The target is the Type I restriction enzyme R protein N-terminal domain-containing protein.

Target sequence: MKVRKEKQLYEVIKERLEEILKAKFNDFYLEITADTGFSNKLKSEIPRGREIIFNFLKKARPDITGFVKENSFSYFIVVEIKNSSIELDDIYQTKKYAQLFGAKYALLISTNEIPEEIKRLDKTINPDFLSGAYGYRIVLVHLDINKKEFVEWYEKKPF

Starting binder sequence: MRYEDLSPEKRARVRALAERFSVRNQRLAARLAERAFRAEGDDESADAVRRILADDAAFERFLDNLGSPAALRVIYYGYRYDGNNEFD

The two are predicted to dock like this:
Amino acid sequence: MKVRKEKQLYEVIKERLEEILKAKFNDFYLEITADTGFSNKLKSEIPRGREIIFNFLKKARPDITGFVKENSFSYFIVVEIKNSSIELDDIYQTKKYAQLFGAKYALLISTNEIPEEIKRLDKTINPDFLSGAYGYRIVLVHLDINKKEFVEWYEKKPF
Amino acid sequence: MRYEDLSPEKRARVRALAERFSVRNQRLAARLAERAFRAEGDDESADAVRRILADDAAFERFLDNLGSPAALRVIYYGYRYDGNNEFD
């Protein structure tokens, strides 16, 4: 029940993201990576010399990993999913994954409302809280699980 | 904007972009840079990039020197030619 329910959540989120990406990008690929290793398709997109990151992702991985094709170039997207309120540690875990993959897009998606205290912390210590080197910004997202819709994007929808 | 006119911060961002690219993206950026140089009438630069793309050993050396200004310039112009203007 728990395992089945969590897998269904990841699949719902993947499907809804794919609908959005299909409307915005020439091509894309998303893979649920929470409980499995990375496909060769994902590995082939890793920059030469960056393969070392996989030594650090054997037991802990983004919930969804993928890439989008924006015009001619492909860019990594990493997605962390929380079936409860977003906590401080979730942001740093998402930041870790974004940095390891050199992701252009990073999402932290929760089934709960985005806490106002997290938003206030962001405004207090930005730019280094949700943003990282090389220009990514973690986007916090609220999924209404009953409607299966993304109902809030903090600070804005990235695509 | 010319690569040489970028601020140190923007040049660091170009380097980060180039280093995050897969080999496929790096090769594509070089192909687009050749086209960009041709479109601007800079046939000498375009020919240099064509020679890099035509020879696997030359391309491997290009990748080995990806941190150099010459290699980053190629990535930068290919990236811009694809319609990306974030460094302007």
């Amino acid at each position: 029940m728990k395992v089945r329910k969590e897998k269904q959540l990841y699949e719902v989120i993947k499907e809804r993201l794919e609908e959005i990406l299909k409307a915005k990008f020439n091509d894309f690929y998303l893979e649920i990576t929470a409980d499995t290793g990375f496909s060769n398709k994902l590995k082939s997109e890793i920059p030469r010399g960056r393969e070392i990151i996989f030594n650090f992702l054997k037991k802990a991985r983004p919930d969804i990993t993928g890439f989008v094709k924006e015009n001619s170039f492909s860019y990594f997207i990493v997605v962390e999913i929380k079936n409860s309120s977003i906590e401080l540690d979730d942001i740093y875990q998402t930041k870790k994954y974004a940095q390891l993959f050199g992701a252009k897009y990073a999402l932290l998606i929760s089934t709960n409302e985005i806490p106002e205290e997290i938003k206030r912390l962001d405004k207090t210590i930005n730019p280094d809280f949700l943003s990282g080197a090389y220009g990514y910004r973690i986007v916090l997202v609220h999924l209404d699980i009953n409607k299966k819709e993304f109902v809030e994007w903090y600070e804005k929808k990235p695509f | 904007m010319r690569y040489e006119d970028l601020s140190p911060e923007k040049r660091a961002r170009v380097r980060a972009l180039a280093e995050r690219f897969s080999v496929r993206n790096q090769r594509l950026a070089a192909r687009l840079a050749e086209r960009a140089f041709r479109a601007e009438g800079d046939d000498e630069s375009a020919d240099a990039v064509r020679r890099i793309l035509a020879d696997d050993a030359a391309f491997e050396r290009f990748l080995d020197n990806l941190g150099s200004p010459a290699a980053l310039r190629v990535i930068y112009y290919g990236y811009r030619y694809d319609g990306n203007n974030e460094f302007d």

Nothing here is measured in a laboratory; all structures and effects on binding are computed predictions.

In the first trial, binder L17 grazes target Y75, while binder F21 rests against target F73 and Y75. Do the swaps L17S and F21Y together weaken or strengthen the binder's grip?

Prediction: They weaken it greatly, and the starting design remains the baseline, the best design so far. No reliable bound structure emerges. The added hydroxyl may suit the aromatic patch poorly, or serine may destabilize the binder's first helix.

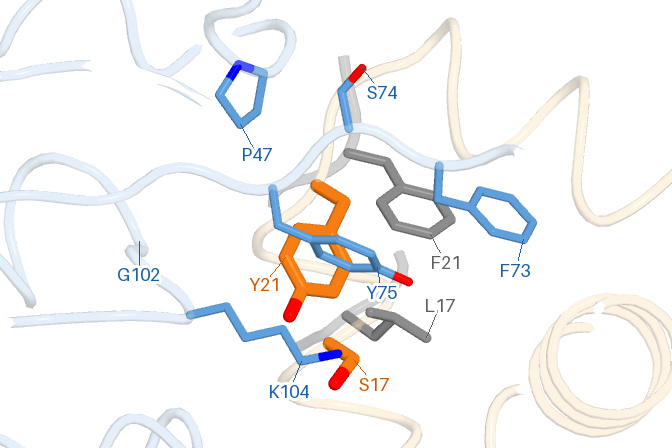
F21Y and L17S near target F73 and Y75, with old side chains gray, new ones orange and target residues blue. In every panel, a dashed line is a polar contact in that particular model; only those that persist from model to model count as bonds in the text.

Binder F21 lies against target F73 and Y75, and binder R24 forms a salt bridge with target E45 and a hydrogen bond with target S74. Would a variant with F21T and R24F lose grip?

Prediction: Yes, its grip would loosen sharply, so neither swap stays. The binder cannot be placed with confidence. Losing the ring at 21 or the positive charge at 24 could each be responsible.

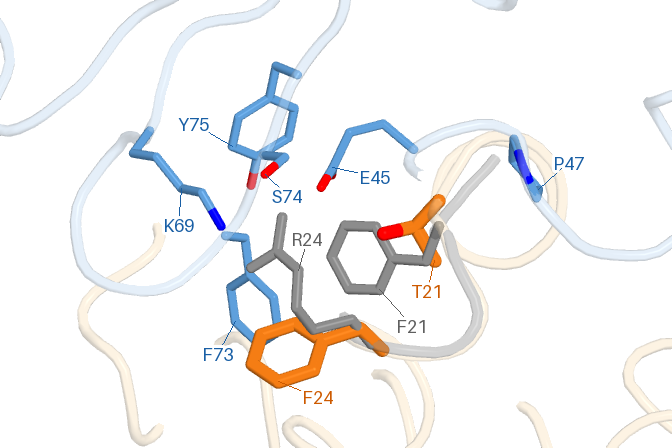
F21T and R24F near target E45, F73, S74 and Y75.

What does F21I alone, replacing the ring that meets target F73 and Y75, do to the strength of the complex?

Prediction: It weakens it severely and is discarded. The binding arrangement becomes uncertain. Since isoleucine is also hydrophobic, this loop position probably depends on phenylalanine's flat shape or reach.

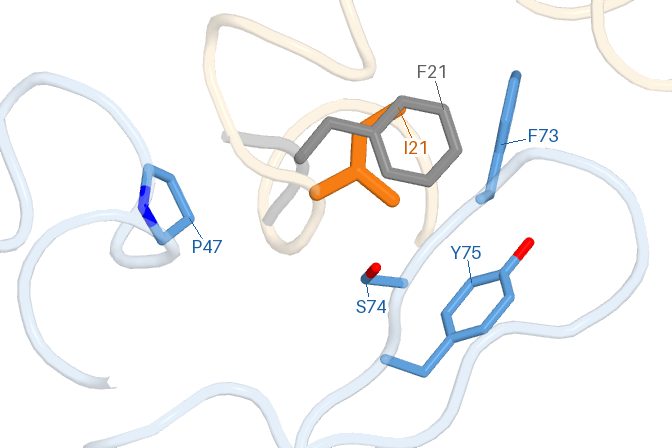
F21I beside target F73 and Y75.

Binder E19 skims target P47 and R50. Binder D82 hydrogen-bonds to the backbone and side chain of target S72 and leans on target F73. Should E19L with D82N be considered a gain-of-binding variant?

Prediction: No, it loses binding heavily, and the baseline stands. No dependable complex is modelled. Neutral asparagine may accept hydrogen bonds from target S72 less well than aspartate, though E19L could also contribute.

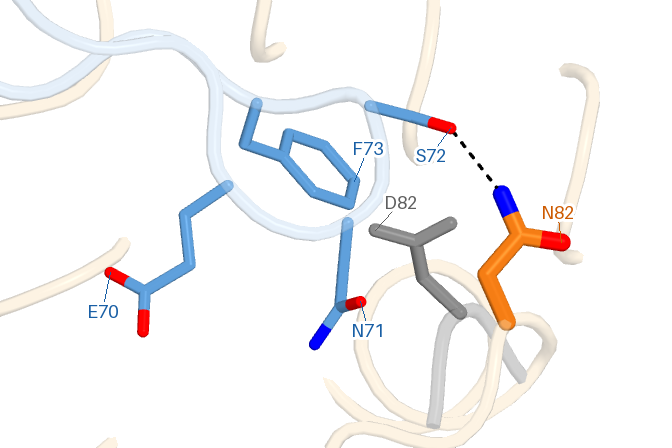
D82N beside target N71, S72 and F73.

Binder Q26, in the second helix, has no lasting contact with the target. Could you advise whether Q26L weakens or strengthens the grip?

Prediction: It strengthens it, and Q26L enters the baseline. Leucine settles against target R48, plausibly along the nonpolar stem of its side chain. Target R48 also gains hydrogen bonds with the backbones of binder F21 and L63. These gains apparently outweigh its lost salt bridge with binder E60.

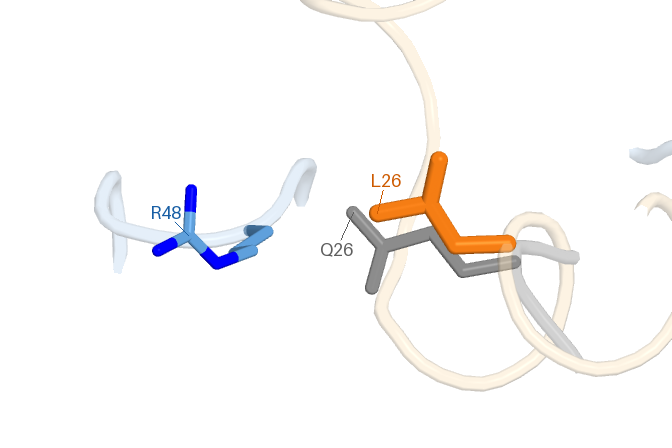
Q26L beside target R48.

Binder N25 touches target F73 and hydrogen-bonds to the backbone of target S74, while binder L63 holds target R48 through packing and a backbone hydrogen bond. If N25S and L63I were made, would the binder lose grip?

Prediction: Yes, by a wide margin, and both are dropped. The new residues keep their packing partners but lose the hydrogen bonds, and binder A16 and R20 leave target Y134. Serine may be too short to reach the target backbone, and isoleucine's branching may disturb the fourth helix.

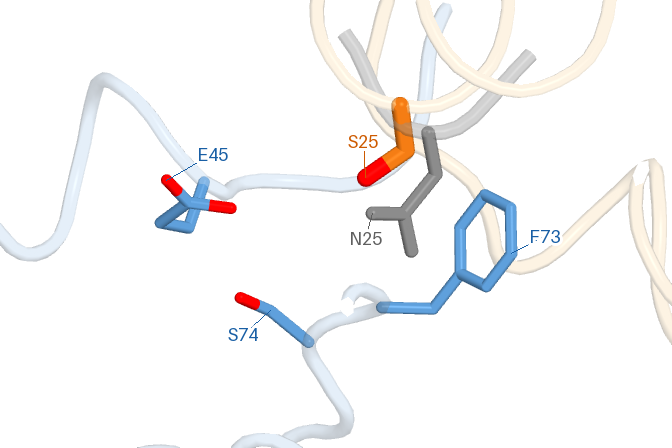
N25S beside target F73 and S74.

In the current baseline, binder E19 rests on target Y134 and binder R24 pairs with target E45. What do E19M and R24K do to the strength of the complex?

Prediction: They strengthen it, and both carry forward. Lysine keeps the salt bridge and adds a hydrogen bond to target S44, while methionine only brushes target P47 and R50. The new bond may help, but this trial cannot separate the swaps.

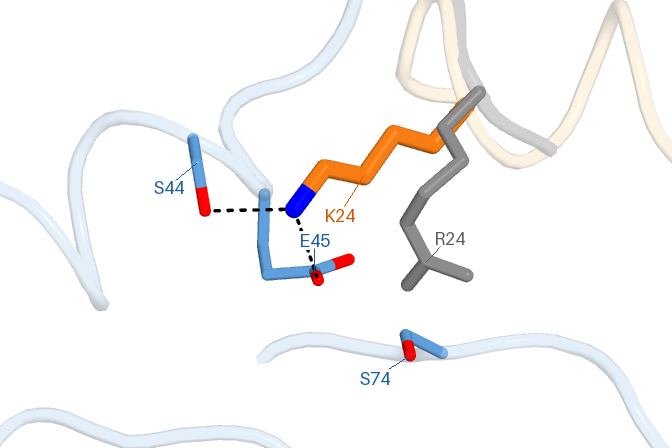
R24K beside target S44 and E45.

Binder D82 hydrogen-bonds to target S72 and touches target F73, and binder N84 hydrogen-bonds to target N71. Does D82I with N84D count as a gain-of-binding variant?

Prediction: No, it loses binding and is set aside. Isoleucine lies against target N71 and F73, and binder N25 gains contact with target S74, but binder D84 disengages. The added packing probably cannot repay the hydrogen bonds lost along this target loop.

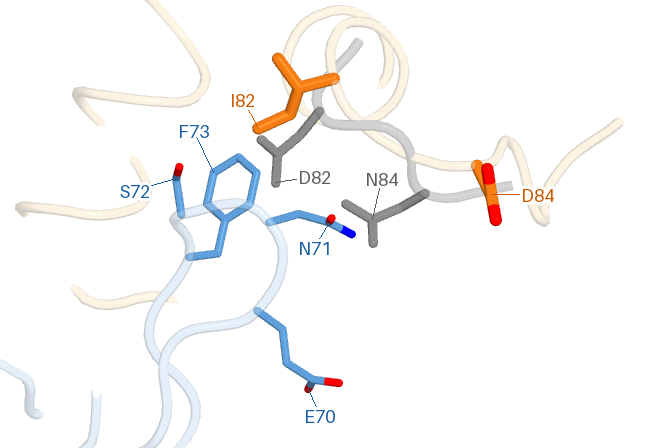
D82I and N84D near target N71, S72 and F73.

Binder F21 meets target F73 and Y75 and bonds backbone to backbone with target R48, which also forms a salt bridge with binder D64. Do F21L and D64A weaken or strengthen the grip?

Prediction: They weaken it, leaving the baseline unchanged. Leucine preserves the contacts at 21, but alanine gives up the salt bridge, and binder R20 parts from target G102. The missing charge is a plausible cause, although leucine may also fit less snugly than phenylalanine.

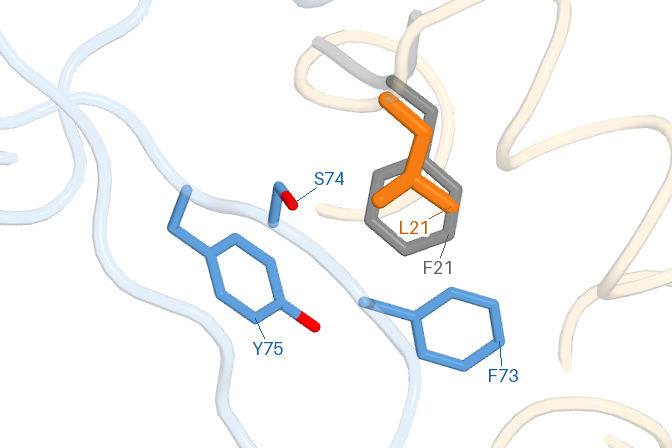
F21L beside target F73 and Y75.

Binder R20, in the first helix, sits against target G102. If the R20A variant were made, would it lose grip?

Prediction: No, its grip would tighten, and R20A joins the baseline. Alanine still touches target G102, and the backbone of binder M19 gains a hydrogen bond to target R50. A small, neutral side chain probably lets the helix approach that positive residue more easily.

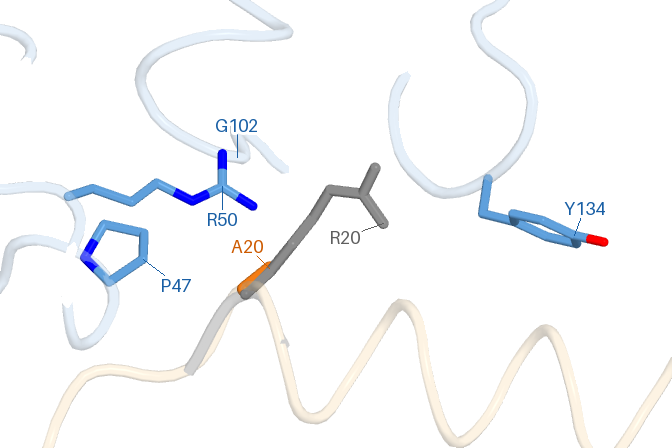
R20A near target R50, G102 and Y134.

Binder K24 has a hydrogen bond to target S44 and a salt bridge to target E45. What does K24Y do to the strength of the complex?

Prediction: It weakens it greatly, so lysine stays. Tyrosine loses both interactions and merely grazes target K69 and S72, while binder L26 comes away from target R48. This suggests that position 24 needs a flexible positive side chain, consistent with the earlier trial containing R24F.

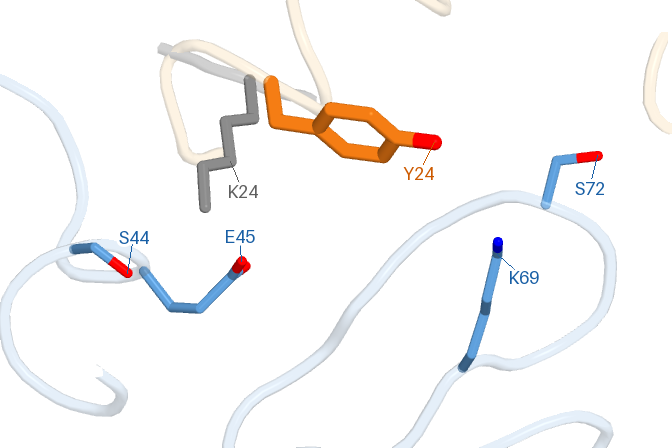
K24Y with target S44, E45, K69 and S72.

Binder L17 has only a glancing contact with target Y75, and binder L28 presses on target S72 and F73. Should L17I with L28A be considered a gain-of-binding variant?

Prediction: Yes, it gains binding and becomes the baseline. Isoleucine makes no persistent target contact, and alanine retains target F73. Binder R13 gains a hydrogen bond to the backbone of target Y134, and target N71 now bonds to the backbone of binder D82 instead of to binder N84. Less bulk at 28 may let the target loop settle, though either swap could be responsible.

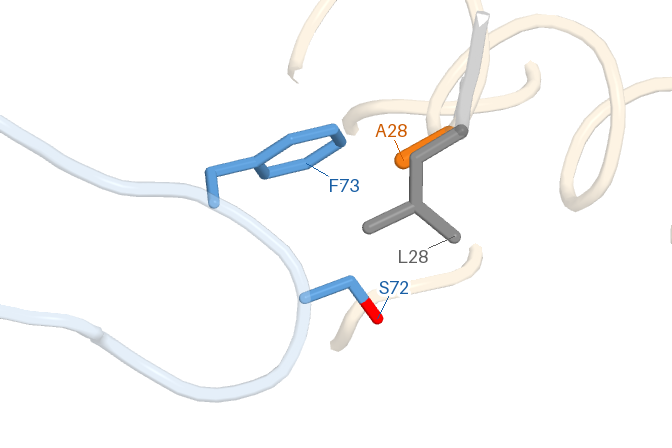
L28A beside target S72 and F73.

The backbone of binder M19 hydrogen-bonds to target R50, and binder A29 adjoins target F73. Could you say whether M19R and A29L weaken or strengthen the grip?

Prediction: They weaken it drastically, and neither is kept. There is no trustworthy bound structure to explain why. Arginine may repel target R50, and leucine may crowd target F73.

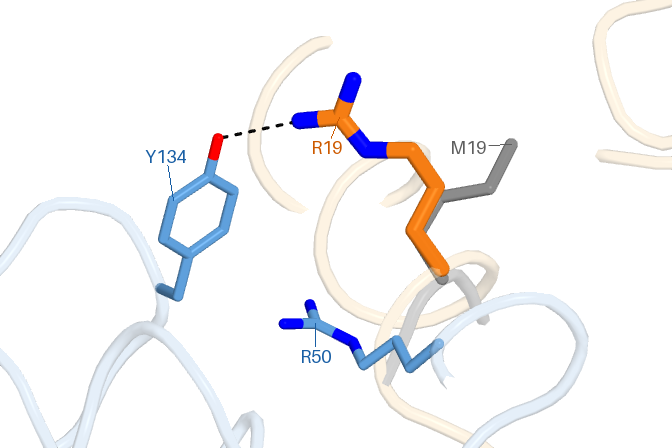
M19R near target R50 and Y134.

Binder A20 touches target G102, while binder L63 lies against target R48 and bonds to it through the backbone. Would a variant with A20P and L63V lose grip?

Prediction: Yes, its grip would loosen, so the baseline holds. Proline contacts target P47 as well as G102, and valine still meets target R48. However, the backbone hydrogen bonds from binder positions 19 and 63 disappear. Both new residues suit helices less well, which may shift the backbone.

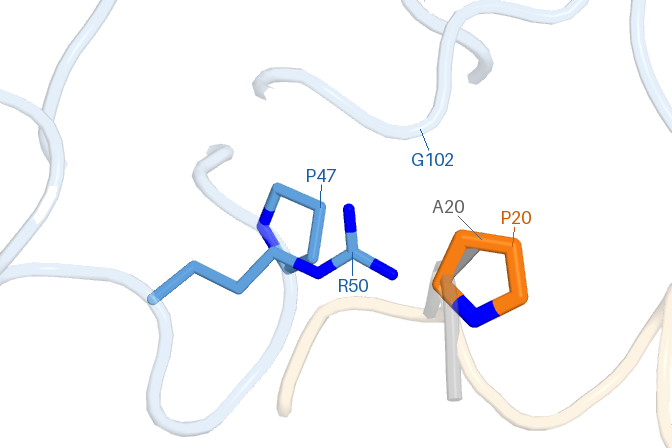
A20P near target P47, R50 and G102.

Binder A16 rests on target Y134, and binder A20 on target G102. What do A16E and A20R do to the strength of the complex?

Prediction: They weaken it, and both alanines stay. Each new residue touches target Y134 and hydrogen-bonds to its backbone, but binder R13 and M19 lose their hydrogen bonds to the target. The restored arginine also sits close to target R50, so repulsion is a likely cost, in keeping with the R20A trial.

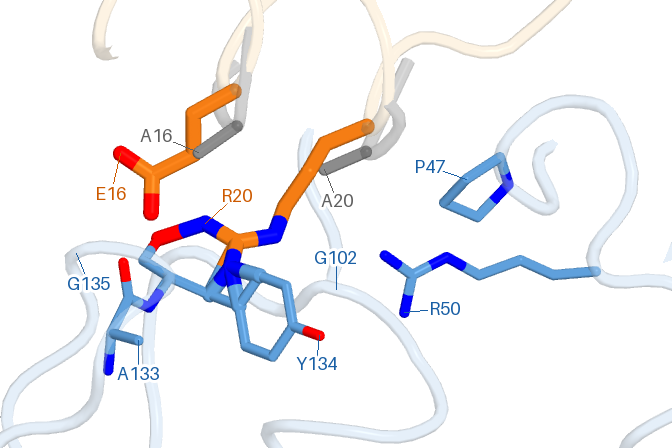
A16E and A20R near target R50, G102 and Y134.

Binder L32 contacts target F73, as does binder D82, which also hydrogen-bonds to target N71 and S72. Is L32I with D82R a gain-of-binding variant?

Prediction: No, it loses a great deal of binding and is not adopted. Isoleucine still reaches target F73, but arginine finds no stable partner. The binder shifts, and its R13, M19 and A20 lose their contacts with target Y134, R50 and G102, respectively. A long, positive side chain probably cannot anchor the loop as aspartate does, though L32I is not tested alone.

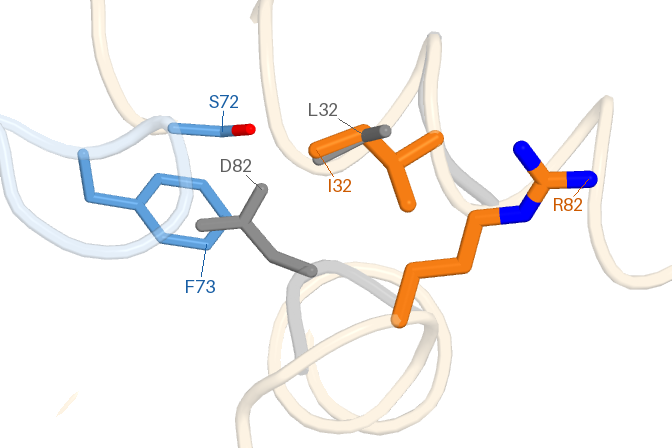
D82R and L32I near target S72 and F73, with the old binder overlaid on the new pose.

The best design overall carries L17I, E19M, R20A, R24K, Q26L and L28A. It is predicted to bind far better than the start, and its interface is modelled with confidence.

Final binder sequence: MRYEDLSPEKRARVRAIAMAFSVKNLRAAARLAERAFRAEGDDESADAVRRILADDAAFERFLDNLGSPAALRVIYYGYRYDGNNEFD

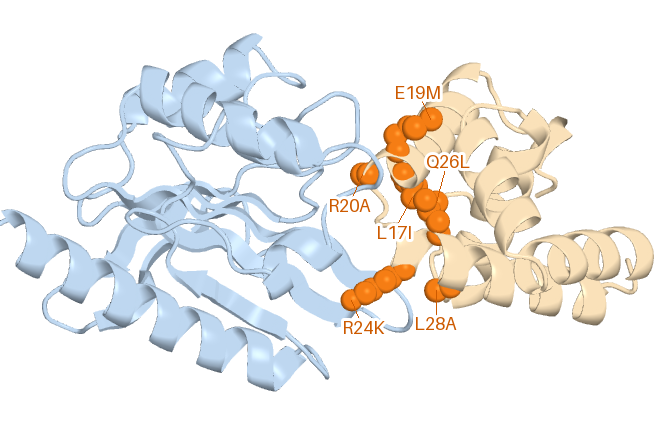
The whole final complex, with the target pale blue, the binder pale orange and side chains that differ from the start as orange spheres.

What does this target want from a binder?

The predictions favor a pocket around target F73, lined by binder F21, N25, A28, A29, L32, Y79 and D82. Phenylalanine is preferred at 21. Paired swaps suggest keeping 28 and 29 small, with asparagine at 25 and aspartate at 82 to hydrogen-bond to target S74 and S72, respectively.

Around target R48, they favor nonpolar binder V23, L26 and L63 alongside the negative D64. Target E45 calls for a positive partner at binder position 24, while alanine at binder position 20 suits the space near target G102 and R50.

They disfavor isoleucine at 21, aromatic rings at 24 and arginine at 20. With less certainty, because the swaps come in pairs, they also disfavor replacing binder D82 or D64, arginine at 19, proline at 20, and isoleucine or valine at 63.